# Mutating a minibinder against the toxin HigB-1

The target was the bacterial toxin HigB-1.

Target sequence: MIGSFKEGETGSLCRFYQYDELSGDIPMMITRQLRRKLSILAAASSERSLFQPRSNNYERLSGVLEGWSSIRINIQWRLIFRWREGVAYDVYLDPHKY

Starting minibinder, 89 residues: MTAAQRRFREVVERELALIRELGLEFEAEYDDNESVDVRVTWRGISRWLGFMSLDEDGEPSFVASPSATGEKAPSLSAAARKFRARVAQ

Every structure and binding outcome here was computed rather than measured.

## Design 1: F51T/S65R/S67N

In the starting binder, the first incumbent, strand residue F51 packed against target helix residues R36 and I40. In a binder loop, S65 grazed target S39 and S67 rested on target Q18.

Predicted affinity following these mutations turned out far lower, and no reliable pose emerged. Threonine probably could not cover the surface that the phenyl ring had, though either loop mutation may have contributed.

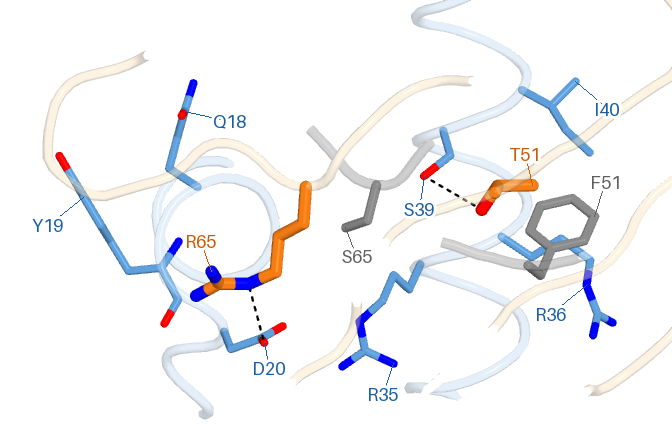
F51T and S65R near target R36, S39 and I40, with old side chains gray, new ones orange and target residues blue. In every panel, a dashed line is a polar contact in that particular model; some don't hold up in repeat predictions, and the text doesn't count them.

## Design 2: V36L/D37E/E56R

On the binder's second strand, V36 brushed target R36, while D37 packed on target R32 and formed a salt bridge with target R36. Binder loop residue E56 paired with target R54.

Relative to the incumbent, the mutations greatly weakened the predicted association, leaving the binder's placement uncertain. D37E kept its charge but may have reached too far, and E56R could have replaced attraction with repulsion.

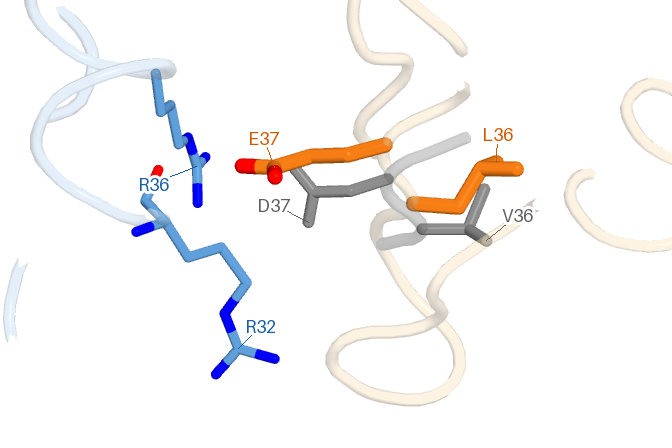
D37E and V36L with target R32 and R36.

## Design 3: R47A/K72D

Binder R47, on the third strand, lightly touched target Y19 and D20. Loop residue K72 packed against target A43.

This variant looked like a worse binder than the incumbent in the predictions. Neither new residue held a steady contact, suggesting that the shorter side chains could not reach the target.

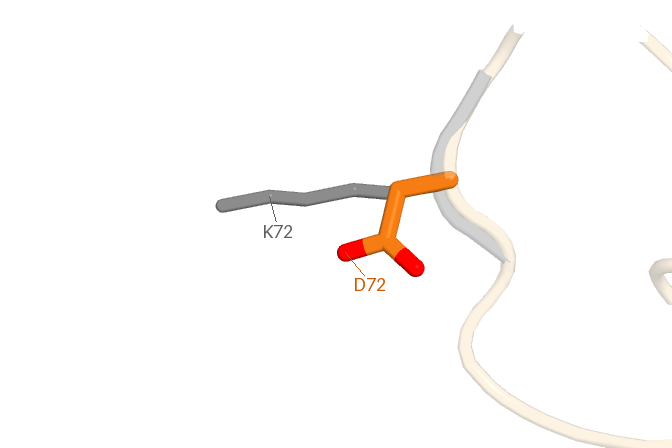
K72D, with the old binder laid onto the new pose and no target residue close enough to draw.

## Design 4: I45V/S53E/P66A

Binder I45 and S53, on the third strand, made no lasting target contact. Loop residue P66 packed on target Y17.

As a result of these mutations, predicted affinity was gained, and this design became the incumbent. V45 stayed off the interface, E53 grazed target R36 and P53, and A66 only brushed target Y17. Elsewhere, binder E29 gained packing on target R32, and binder R39 formed a salt bridge with target D20, despite approaching the like-charged target R35. Extra negative charge near target R36 may have helped, as may a slight reseating of the binder.

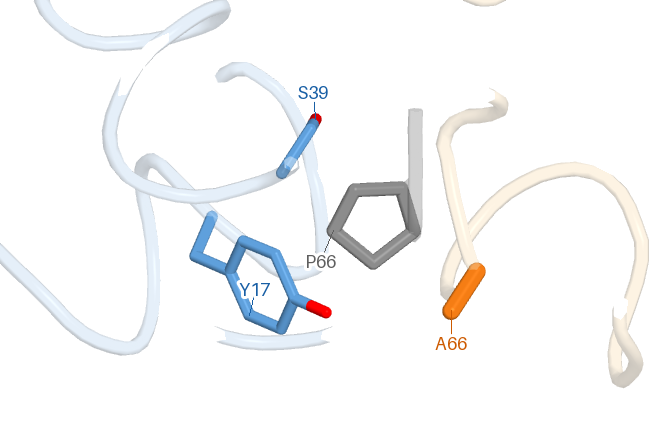
P66A with target Y17 and S39.

## Design 5: L24I/E53S/A64P

Binder loop residue L24 had no steady target contact, E53 skimmed target R36 and P53, and A64, on the fourth strand, grazed target S39.

Computed affinity turned out lower than the incumbent's. I24 and S53 made no steady contact, and P64 still grazed target S39. Binder D31 lost its salt bridge to target R32, E56 its packing on target R54, and S67 its hydrogen bond to the target Y17 backbone. The result fitted a useful role for E53, but proline could also have distorted the strand.

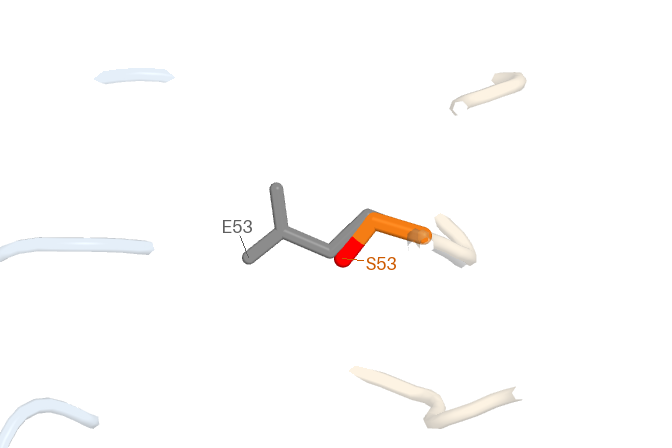
E53S, with the old binder laid onto the new pose and no target residue within drawing range.

## Design 6: Y30M/A88E

Binder Y30, on the first strand, made glancing contact with target R32. A88, in the second helix, had no steady contact.

Relative to the incumbent, the pair strengthened the predicted association and was carried forward. Neither new residue consistently touched the target, so the contacts did not explain the gain.

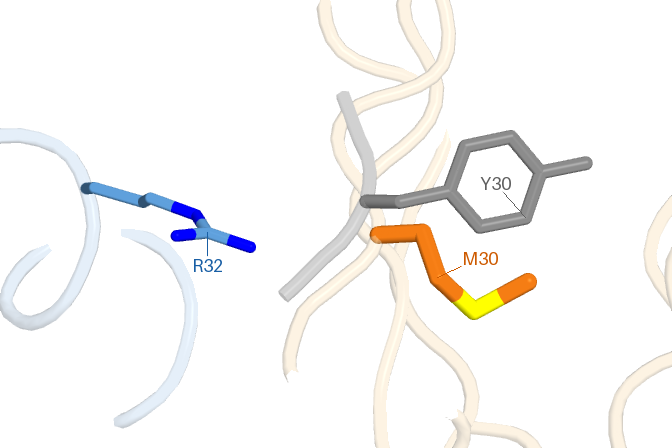
Y30M with target R32.

## Design 7: D31N/D37S/P74S

Binder D31, on the first strand, formed a salt bridge with target R32, and D37 now bridged both target R32 and R36. Loop residue P74 lay off the interface.

The variant looked like a far worse binder in the model, with no dependable pose. Neutralizing both aspartates probably left the target's arginines short of countercharge.

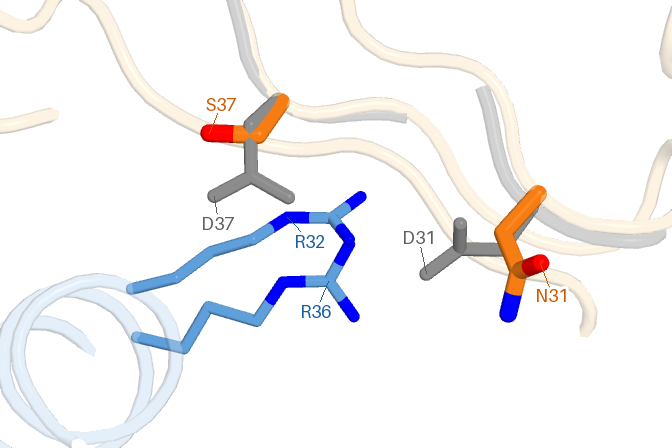
D37S and D31N, laid onto the earlier design's pose, with target R32 and R36.

## Design 8: D37N/F51L/E56I

Binder D37 paired with target R32 and R36, and F51 covered target R36 and I40. E56 hydrogen-bonded to target Q52 and packed on target R54.

Much predicted affinity was lost as a result, and the binding mode became uncertain. Asparagine preserved size without charge, and leucine preserved hydrophobicity without a flat ring. Either shortfall, or the loss of E56's polar group, could have mattered.

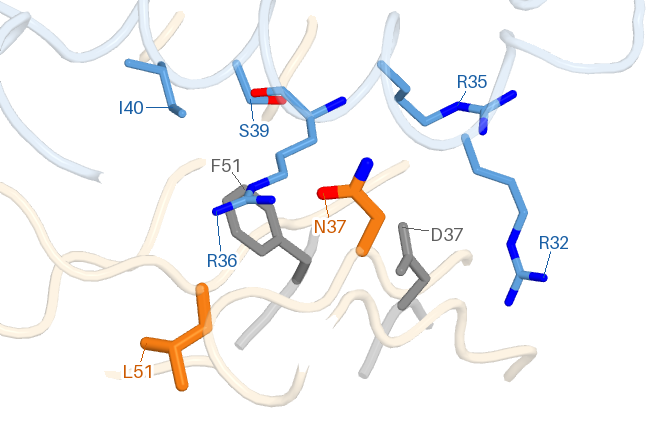
D37N and F51L with target R32, R36 and I40.

## Design 9: E29Q/R39V/S67A

On the binder's first strand, E29 engaged target R32 through a salt bridge, packing and a backbone hydrogen bond. R39 paired with target D20 near target R35. S67 packed on target Q18 and hydrogen-bonded to the target Y17 backbone.

Predicted affinity turned out essentially unchanged, and the incumbent stayed. Q29 kept the packing and backbone bond, V39 lost contact, and A67 still lay against target Q18. The lost salt bridges and hydrogen bond seemed dispensable, although relief of repulsion from target R35 may have offset a cost.

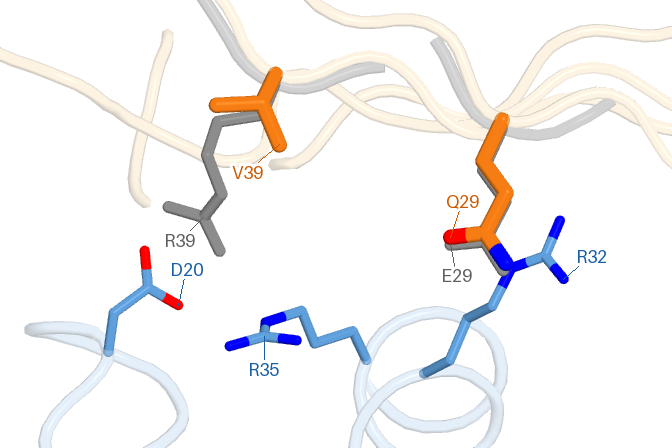
E29Q and R39V with target D20, R32 and R35.

## Design 10: D37S/F51A/E53I

Binder D37 bridged target R32 and R36, F51 lay on target R36 and I40, and E53 brushed target R36 and P53.

These mutations sharply weakened the predicted association relative to the incumbent. No convincing complex formed, plausibly because both charge and packing had been stripped from around target R36.

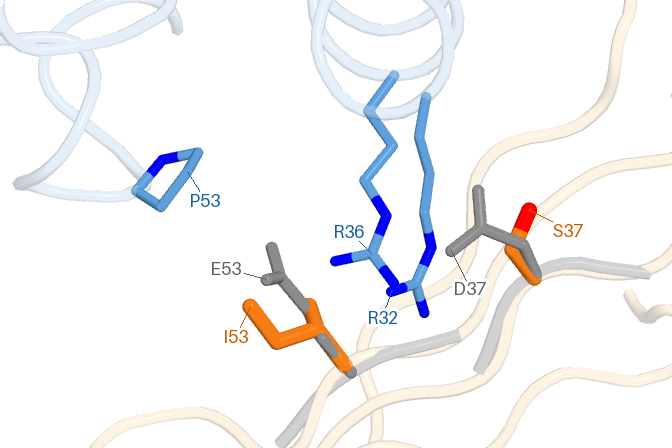
E53I and D37S, laid onto the earlier design's pose, with target R32, R36 and P53.

## Design 11: E29M/D31S/A64V

Binder E29 and D31 both formed salt bridges with target R32, while A64 skimmed target S39.

The variant was predicted to be a much worse binder than the incumbent. M29 only grazed target R32, S31 offered it a hydrogen bond, and V64 still skimmed target S39. Binder E53 gained a salt bridge to target R36, and S67 packed on target Y17. These gains apparently could not compensate for the weakened grip on target R32.

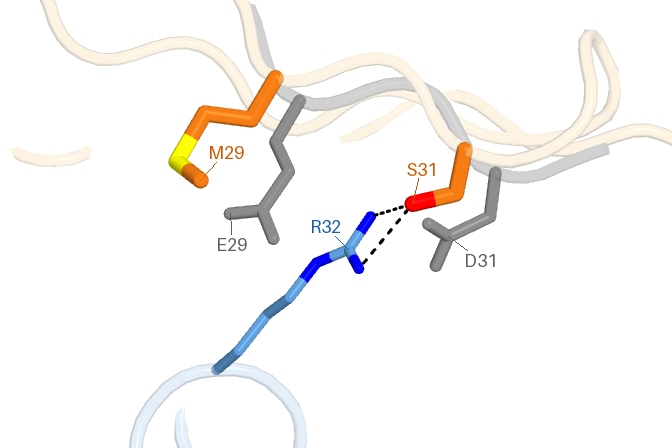
E29M and D31S with target R32.

## Design 12: E29Y/V63L

Binder E29 packed and paired with target R32, and V63, on the fourth strand, packed on target S39.

Predicted affinity was lost as a result. Y29 retained only the backbone hydrogen bond, while L63 reached both target S39 and I40. Binder W48 gained a backbone bond to target D20, A66 packed on target Y17, and S67 traded target Y17 and Q18 for Y19. Since Q29 had been tolerated without a charge, lost packing on target R32 or a shift caused by leucine seemed the likelier cause.

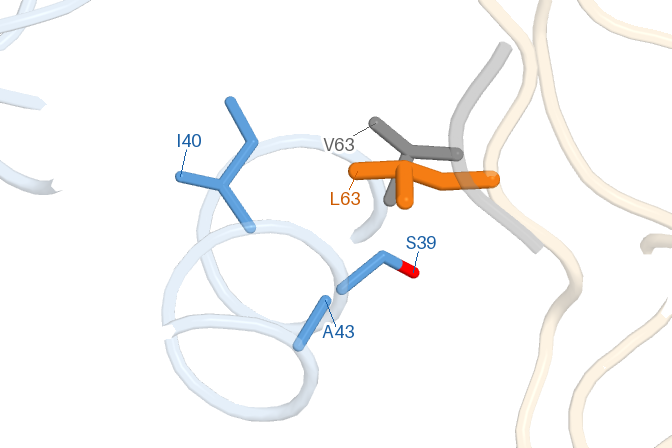
V63L with target S39, I40 and A43.

## Design 13: S35A/R47E/K72Y

Binder S35, on the second strand, hydrogen-bonded to target R36. R47 brushed target Y19 and D20, and K72 grazed target A43.

Modelled affinity turned out far lower, without a trustworthy pose. Alanine lacked the hydroxyl that had met target R36, and E47 may have been repelled by target D20.

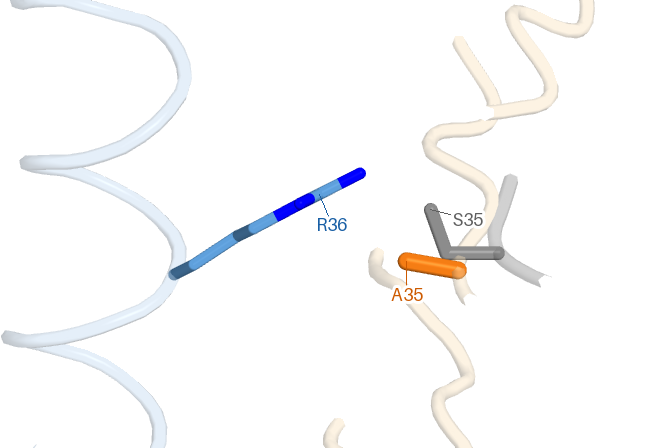
S35A with target R36.

## Design 14: R39Y/F51Q/S67L

Binder R39 paired with target D20, F51 packed on target R36 and I40, and S67 contacted target Y17 and Q18.

Relative to the incumbent, the predicted association was severely weakened, and the pose was unresolved. Positions 39 and 67 had tolerated small residues, so suspicion fell on polar Q51, though the bulkier Y39 and L67 might have crowded the interface.

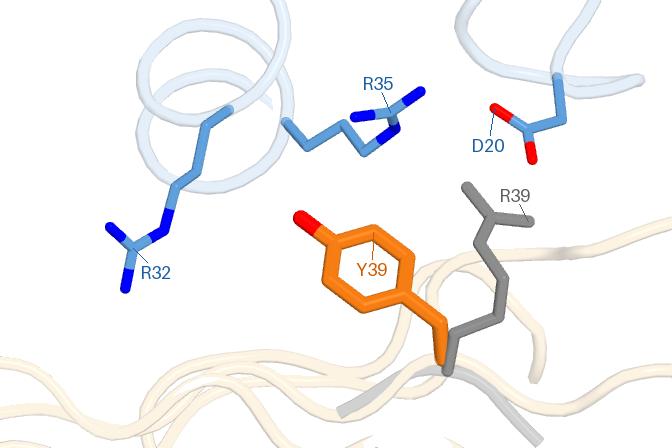
R39Y, laid onto the earlier design's pose, with target D20, R32 and R35.

## Design 15: E29N/D37Q/F51V

Binder E29 and D37 both engaged target R32, while D37 and F51 both met target R36, with F51 also covering target I40.

This variant looked like a far worse binder computationally and could not be placed reliably. Neutral amides and a small valine probably supplied neither the charge nor the surface that this helix needed.

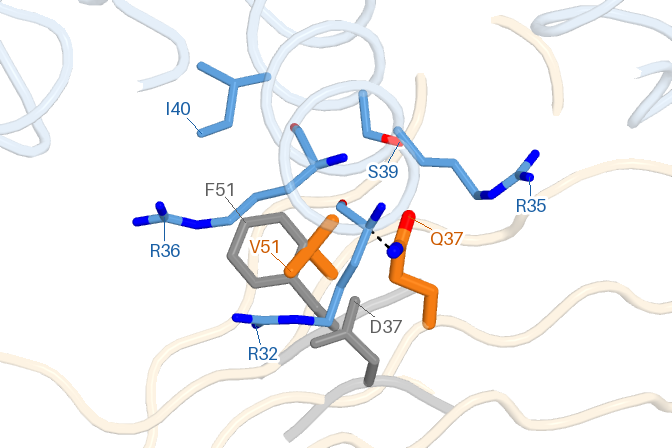
D37Q and F51V with target R32, R36 and I40.

## Design 16: E56M/A66S

Binder E56 hydrogen-bonded to target Q52 and packed on target R54. A66 lightly touched target Y17.

As a result of the pair, predicted affinity was lost. M56 kept the packing but not the hydrogen bond, and S66 gained one to target Y17. The new bond perhaps failed to repay the loss of an acid beside target R54.

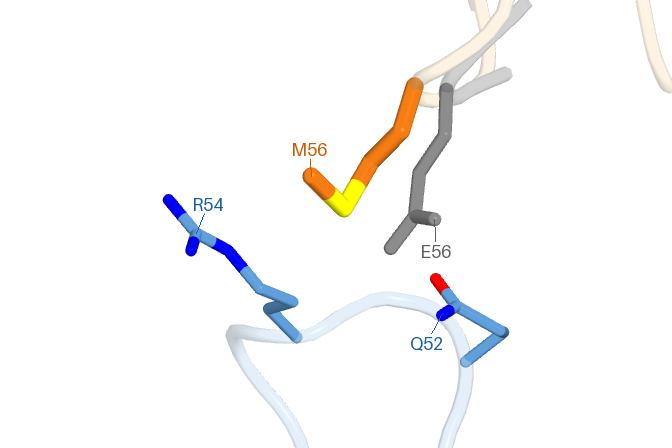
E56M with target Q52 and R54.

## Design 17: S65G/L76M/A79G

Binder S65 grazed target S39, while L76 and A79, in the second helix, had no steady target contact.

Predicted affinity turned out higher, and the mutations were kept. G65 brushed target Y17 and S39, and M76 and G79 stayed off the interface. Binder A66 gained packing on target Y17, although E56 lost its packing on target R54 and S67 its earlier contacts with target Y17 and Q18. Glycine may have let the loop settle differently, but the contacts did not clearly explain the gain.

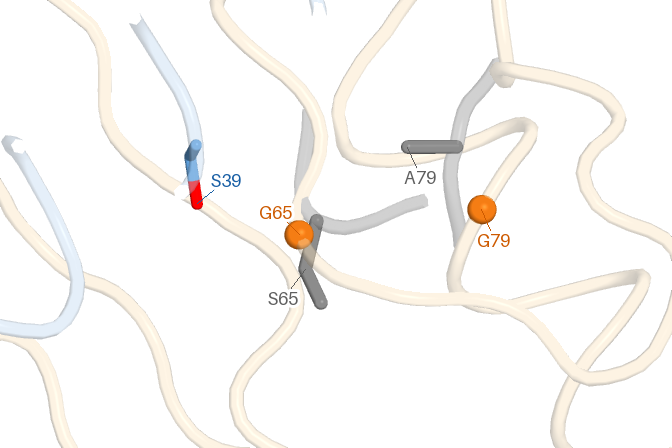
S65G and A79G with target S39.

## The final design and the target's preferences

The best design, design 17, carried Y30M/I45V/S53E/S65G/P66A/L76M/A79G/A88E. It had a confidently modelled interface and was predicted to bind far better than the starting minibinder.

Final sequence: MTAAQRRFREVVERELALIRELGLEFEAEMDDNESVDVRVTWRGVSRWLGFMELDEDGEPSFVAGASATGEKAPSMSAGARKFRARVEQ

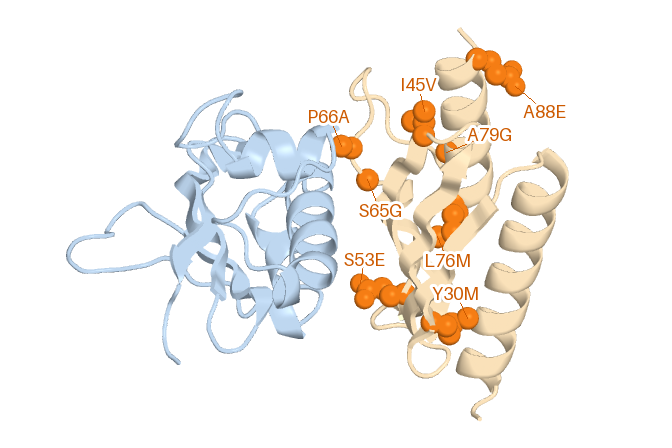
The whole final complex, with the target pale blue, the binder pale orange and side chains that differ from the start as orange spheres.

The predictions favored an acidic, polar binder surface facing target R32 and R36: aspartates at 31 and 37, a serine hydroxyl at 35, and glutamate or glutamine at 29. Beside it, they favored aromatic cover, with binder F51 on target R36 and I40, and the never-mutated W48 on target R35, R36 and S39. Every design replacing D37 or F51 lost its reliable pose, although none changed either alone.

Around this core, the predictions favored a compact V63 against target S39 and I40, small residues at binder 65 to 67 near target Y17 and Q18, glutamates at 53 and 56, and K72 against target A43. Binder R39 appeared negotiable. They argued against neutralizing the aspartates, shrinking F51, reversing the charge at 47, 56 or 72, and counting on a new peripheral contact to replace a central one.